The target was shikimate kinase from a marine sediment metagenome.

Target sequence: MVISAFCGTGKSYLCEQSFDLKYIEFECWKYDQSEFPSNYVTDVLSRIGEVDIIFVSTNPMSLNLLIKSGVKVILIYPELQLKDEYLSRYINRCSSYDFIKTLSTYWEIWIRESMANKSCQHVVLTQGQYISDVLSQFIKESK

Starting minibinder sequence: QSLEELKEEFLELFEEYRKTGDMEKFSKKFKELLKELKKFDSEDKEAKRFMEAFNAYQFGSSD

Predicted complex (target, then binder):
């Protein structure tokens, strides 16, 4: 399954719990931006079916191209009102000032963008939830 | 041309995309702003951190 998860939803925690899940994470900032998103999407497509979970970016350019390529993406993002909880998560894991400032500045814009998406399945996290708390739901719904 | 002014242009870009959903305009403008960002010294850590945080903003494990 292919998951686009908002920052702070617990991908690292899920992976550390050793759920016997094989996964790959594709981070868009690691790709040559002059050829982005094609280079990113090509890599993602080449690895579909090799693992249980592929984590992809929420960047609009790469997400749109994945969808147009026929990939079924599950969007995981927090409820809009959870900004303070998520900023605390970023602080507690020692995120840089610039990262926290960026997420604080773009919080509403990016959450509302996810809420408005009509091309993907949505999984909205409530207070205190992480991806690991809803994983069985994804497996049931993806079937 | 300041990094702060460039950051504001990125903010306006995402707000416009949220309102219109126009991927073609978004992609064109986004790449133009990236070219402007790259005009900063490749060793300018603040500019590099901004772009990295910006592109990784919806990965929970990227930082």

All structures and binding outcomes described here were computed, and none rests on an experimental measurement.

## Mutant 1: position 61

Mutating binder serine 61 to arginine was predicted to be neutral, and the starting design was retained. In the binder's C-terminal tail, Ser61 had only grazed target Glu27, and the arginine merely brushed target Lys11. The longer, charged side chain apparently found no useful partner.

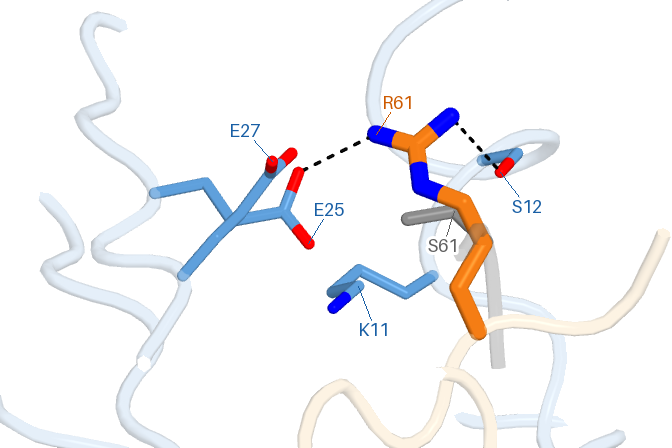
Serine 61 to arginine, with the old side chain in gray, the new one in orange and target Lys11, Ser12, Glu25 and Glu27 in blue. In every panel, a dashed line is a polar contact in that particular model; some don't hold up in repeat predictions, and the text doesn't count them.

## Mutant 2: positions 31 and 57

Lysine 31 to histidine, combined with tyrosine 57 to alanine, was expected to enhance affinity greatly, and this became the best design so far. In helix 2, Lys31 had hydrogen-bonded to the backbone of target Phe36, whereas His31 rested against target Met61. In helix 3, Ala57 kept the tyrosine's contact with target Trp110 and exchanged Thr58 for Phe99. Binder Leu11 also reached target Ile109. Removing the bulky ring may have let the helices settle better, although neither mutation was tested alone.

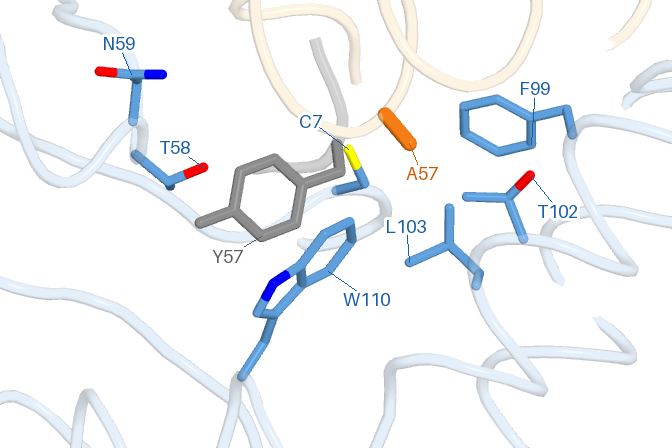
Tyrosine 57 to alanine, with target Thr58, Phe99, Thr102 and Trp110.

## Mutant 3: positions 7, 11 and 26

Lysine 7 to isoleucine, leucine 11 to histidine and phenylalanine 26 to glutamate together ranked far lower than the best design so far. No reliable complex was obtained. Lys7 had been peripheral, but Leu11 in helix 1 had covered target Thr105, Tyr106 and Ile109, and Phe26 in helix 2 had covered target Pro60 and Met61. Polar or charged groups were probably costly to bury against these largely nonpolar surfaces.

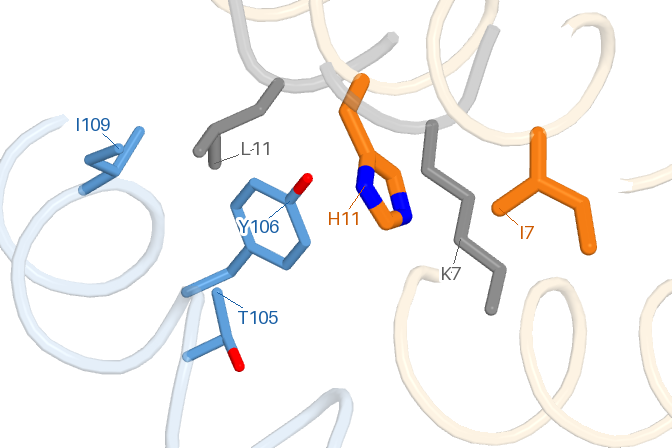
Leucine 11 to histidine and lysine 7 to isoleucine, with target Thr105, Tyr106 and Ile109.

## Mutant 4: positions 11, 49 and 62

Leucine 11 to alanine, arginine 49 to tyrosine and serine 62 to lysine were jointly predicted to diminish binding sharply. Ala11 scarcely reached target Tyr106 and Ile109, which also lost their contacts with binder Phe14 and Arg18, respectively. Tyr49 in helix 3 still touched target Asp98 but could not replace the arginine's salt bridge. In the tail, Lys62 made only glancing contacts, as the serine had. Looser packing of helix 1 and the lost charge pair could both have contributed.

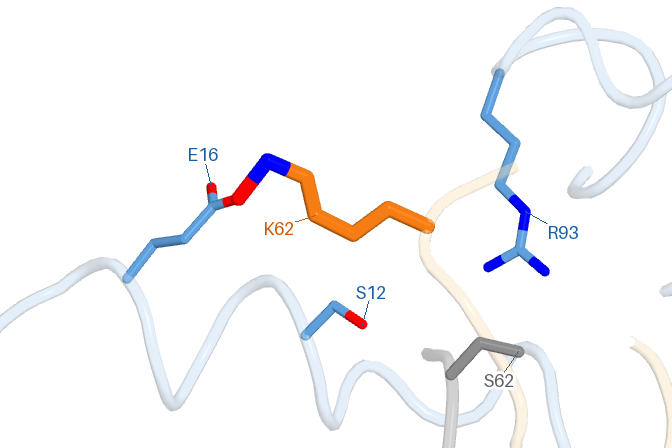
Serine 62 to lysine, with target Ser12, Glu16 and Arg93 and the old binder superimposed on the new pose.

## Mutant 5: positions 11 and 30

Leucine 11 to alanine, paired with phenylalanine 30 to methionine, came out far behind in the prediction. Met30 in helix 2 preserved the contact with target Met61. Ala11 still met target Tyr106, but lost its backbone hydrogen bond to that residue and its contacts with Thr105 and Ile109. Because mutant 4 shared this truncation, the missing leucine bulk was the likelier cause.

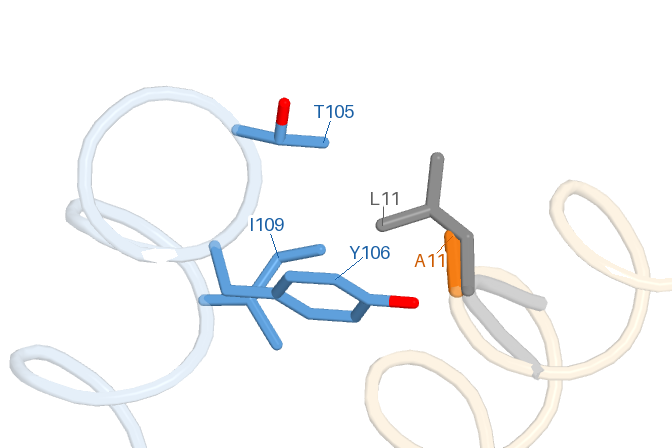
Leucine 11 to alanine, with target Thr105, Tyr106 and Ile109.

## Mutant 6: positions 11 and 18

Changing leucine 11 to asparagine and arginine 18 to aspartate was predicted to be strongly deleterious, and the binder could not be placed with confidence. Asparagine is close to leucine in size but polar, so it presumably suited the patch around target Tyr106 poorly. Arg18 in helix 1 had lain along target Ile109, Arg112 and Glu113, where a short aspartate would offer less packing and might be repelled by the glutamate.

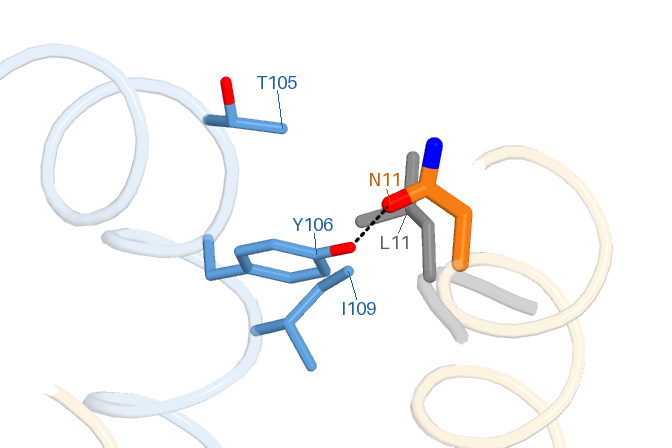
Leucine 11 to asparagine, with target Thr105, Tyr106 and Ile109.

## Mutant 7: positions 55, 59 and 62

Asparagine 55 to glutamine, phenylalanine 59 to serine and serine 62 to aspartate were together predicted to boost binding, and all were carried forward. Ser62 had hardly engaged the target. Asp62 hydrogen-bonded to the backbone of target Lys11 and Ser12 and to the Ser12 side chain, and formed a salt bridge with target Arg93. Backbone amides and a nearby arginine make a natural site for a carboxylate.

In helix 3, Gln55 kept the contact with target Trp29. Ser59 also stayed against Trp29, giving up the phenylalanine's packing with target Cys28 and Asn59 for a contact with Glu27 and a hydrogen bond to the Cys28 backbone. The aspartate offered a plausible explanation, but its share was not isolated.

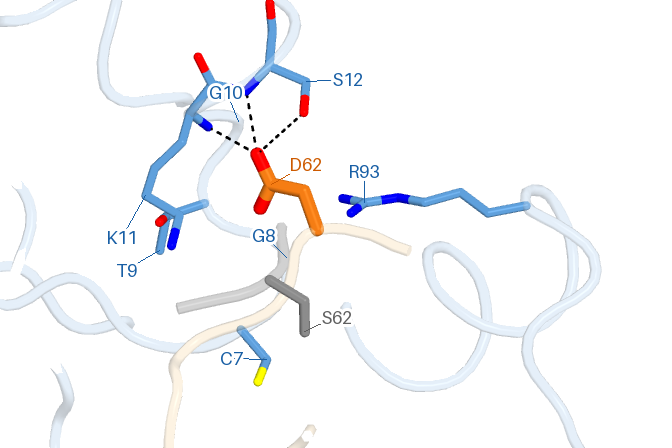
Serine 62 to aspartate, with target Gly10, Lys11, Ser12 and Arg93.

## Mutant 8: positions 11 and 54

Leucine 11 to alanine with phenylalanine 54 to glutamine was expected to reduce affinity severely, and yielded no dependable binding mode. Phe54 in helix 3 had contacted target Tyr106 and Trp110, sharing the tyrosine with binder Leu11. The mutations probably stripped hydrophobic cover from the same aromatic patch.

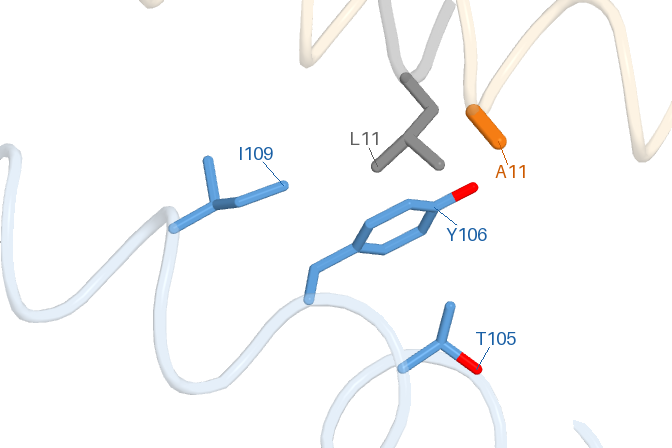
Leucine 11 to alanine, shown beside target Thr105, Tyr106 and Ile109.

## Mutant 9: positions 53, 57 and 63

The combination of alanine 53 to methionine, alanine 57 to valine and aspartate 63 to serine ranked lower. Both larger helix 3 residues touched more of the target: Met53 added Thr102, and Val57 added Phe99, Thr102 and Leu103. However, binder Arg49 and Ala56 lost packing against target Asp98 and Phe99, respectively, and position 63 lost its backbone hydrogen bond to target Ser95. Crowding along helix 3 or a looser tail may have outweighed the added contacts.

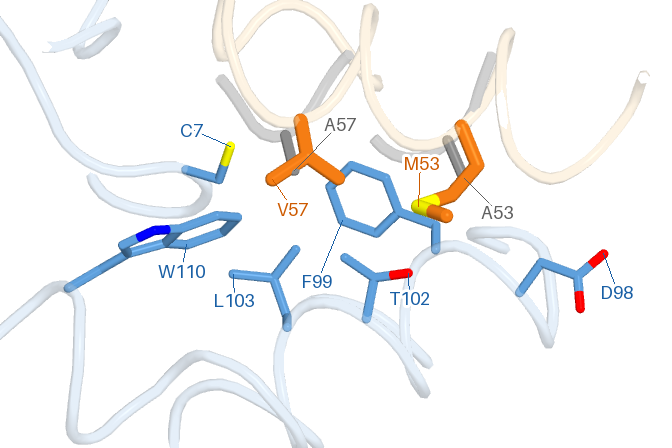
Alanine 57 to valine and alanine 53 to methionine, with target Asp98, Phe99, Thr102, Leu103 and Trp110.

## Mutant 10: positions 55, 57 and 59

Glutamine 55 to asparagine, alanine 57 to tyrosine and serine 59 to phenylalanine, each restoring a starting residue, came out far behind in the prediction. The modelled complex was too uncertain to interpret. Before the mutations, Gln55 and Ser59 had adjoined target Trp29, and Ala57 had faced target Trp110. Together with mutants 2 and 9, the result suggested limited room at position 57, though the other reversions may also have mattered.

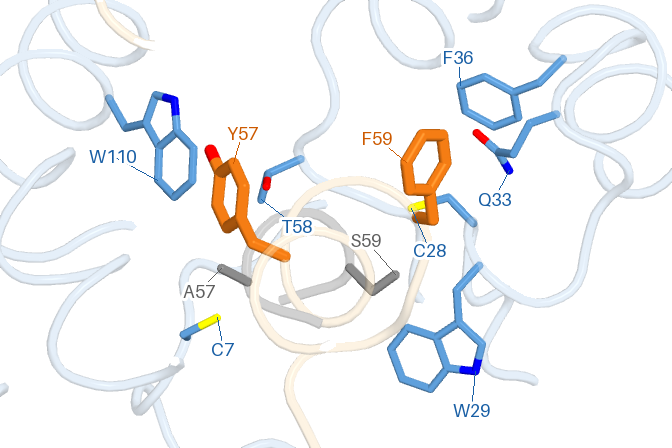
Serine 59 to phenylalanine and alanine 57 to tyrosine, superimposed on the earlier design's pose, with target Cys28, Trp29, Thr58 and Trp110.

## Mutant 11: position 58

Glutamine 58 to valine came out ahead in the prediction and became the best design so far. Near the end of helix 3, valine retained the contact with target Trp110 and backbone hydrogen bonds to target Thr58 and Asn59, while the glutamine's side-chain bond to Asn59 disappeared. Binder Ala57 now reached target Phe99 and Thr102, and the backbone of binder Ser59 bonded to that of target Thr58 as its bond to Cys28 was lost. A compact, nonpolar residue apparently seated this end of the helix better.

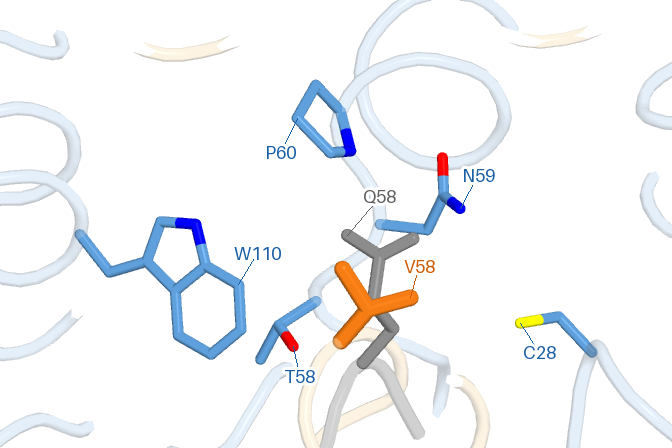
Glutamine 58 to valine, with target Thr58, Asn59, Pro60 and Trp110.

## Mutant 12: positions 14, 18 and 63

Phenylalanine 14 to tyrosine, arginine 18 to isoleucine and aspartate 63 to glutamine were together predicted to diminish binding. Tyr14 in helix 1 kept target Pro60 and Trp110 but exchanged Tyr106 for Ile109 and Glu113, and binder Leu11 lost its backbone hydrogen bond to Tyr106. Ile18 touched target Arg112 and Glu113 as well as Ile109. Gln63 stayed against target Phe99 but lost the aspartate's hydrogen bond to Ser95. Either a shifted helix 1 or a weakened tail could have been responsible.

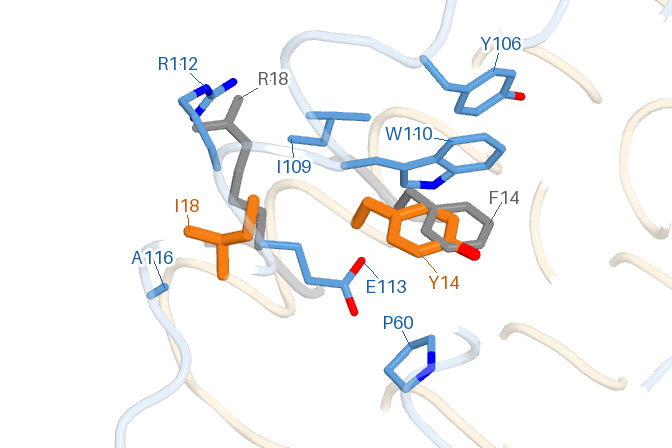
Phenylalanine 14 to tyrosine and arginine 18 to isoleucine, with target Pro60, Tyr106, Ile109, Trp110, Arg112 and Glu113.

## Mutant 13: positions 14 and 49

Phenylalanine 14 to methionine with arginine 49 to asparagine ranked far lower, and no trustworthy arrangement of the complex emerged. Phe14 had sat among target Pro60, Tyr106 and Trp110, where a flexible methionine may have been a poor substitute for a flat ring. Neutral asparagine also could not maintain the salt bridge to target Asp98. These effects could not be separated.

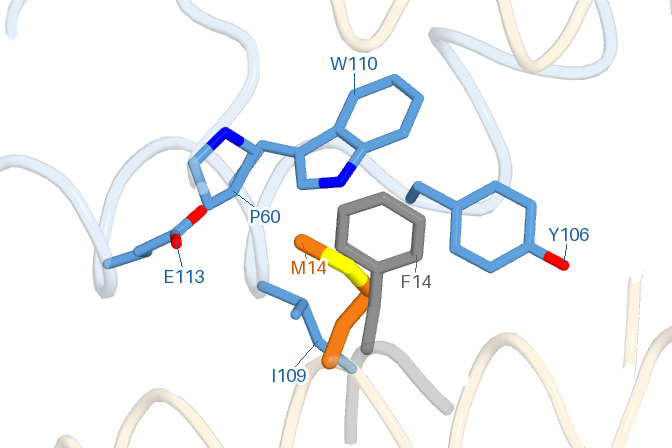
Phenylalanine 14 to methionine, with target Pro60, Tyr106 and Trp110.

## Mutant 14: positions 14, 30 and 63

Combining phenylalanine 14 to tyrosine, phenylalanine 30 to tyrosine and aspartate 63 to glutamine was expected to reduce affinity. Both tyrosines kept the target partners of the original rings. Gln63 bonded through its backbone to target Arg93 and Ser95, replacing the aspartate's side-chain bond to Ser95. These modest changes did not clearly explain the result, although mutant 12 had shared both the added hydroxyl at position 14 and the lost charge at 63.

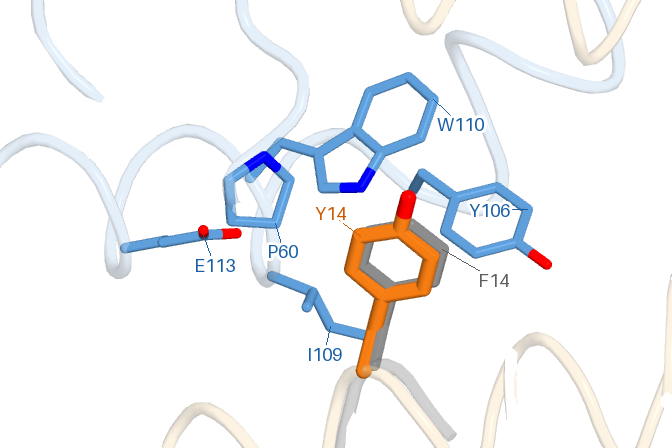
Phenylalanine 14 to tyrosine, with target Pro60, Tyr106 and Trp110.

## Mutant 15: position 7

Lysine 7 to glutamine ranked level with the best design so far and was not adopted. Both side chains only skimmed target Tyr106, so this helix 1 position probably contributed little.

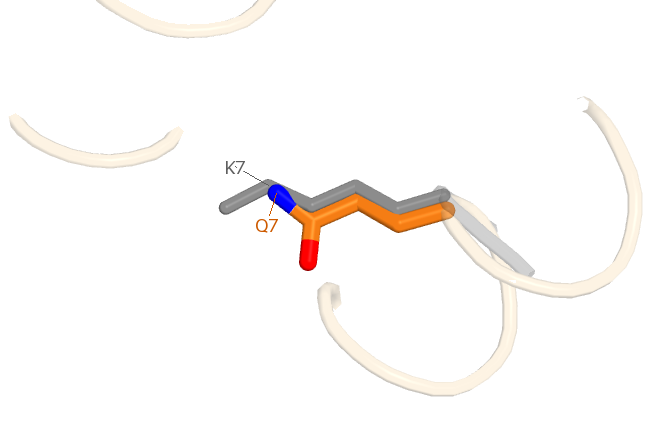
Lysine 7 to glutamine, with no target residue near enough to be drawn.

## Mutant 16: position 30

Phenylalanine 30 to tyrosine alone was predicted to be neutral, and phenylalanine was kept. The ring remained against target Met61 and gained a hydrogen bond to target Asn59, perhaps offset by binder Ser27 and Asp63 losing contact with target Met61 and Ser95, respectively. This tolerance pointed to position 14 or 63 as the source of the decline in mutant 14.

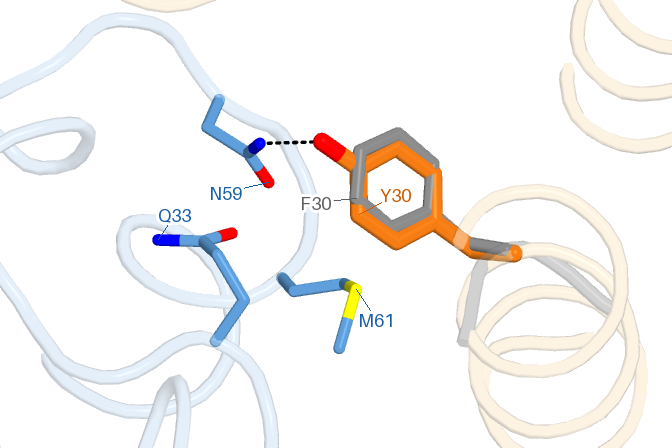
Phenylalanine 30 to tyrosine, with target Gln33, Asn59 and Met61.

## Final design and target preferences

Mutant 11 was the best overall and ranked far higher than the start. It had accumulated His31, Gln55, Ala57, Val58, Ser59 and Asp62, and its interface was predicted with confidence.

Final sequence: QSLEELKEEFLELFEEYRKTGDMEKFSKKFHELLKELKKFDSEDKEAKRFMEAFQAAVSGSDD

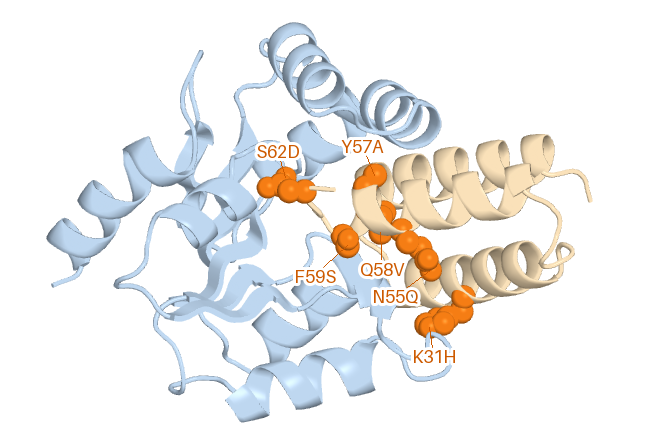
The final complex, with the target in pale blue, the binder in pale orange and the side chains that differ from the start as orange spheres.

The predictions favored a hydrophobic center, with binder Leu11, Phe14 and Phe54 covering the target patch around Tyr106, Ile109 and Trp110. Beside it, binder Met23, Phe26 and an aromatic residue at 30 covered target Pro60 and Met61. Toward the end of helix 3, compact residues were preferred: Ala57, Val58 and Ser59 accompanied close backbone pairing with target Thr58 and Asn59. Polar anchors completed the interface, with binder Arg49, Asp62 and Asp63 meeting target Asp98, Arg93 and Ser95, respectively, and binder His31 bonding to the backbone of target Gln33 and Phe36.

Only the gain from Val58 was isolated, so the other preferences were inferred from combined mutations and modelled contacts. On that basis, the predictions favored avoiding small or polar residues at 11, polar replacements at 26 and 54, substitution of Phe14, extra bulk at 53, 57 and 59, and loss of the charges at 49 and 63.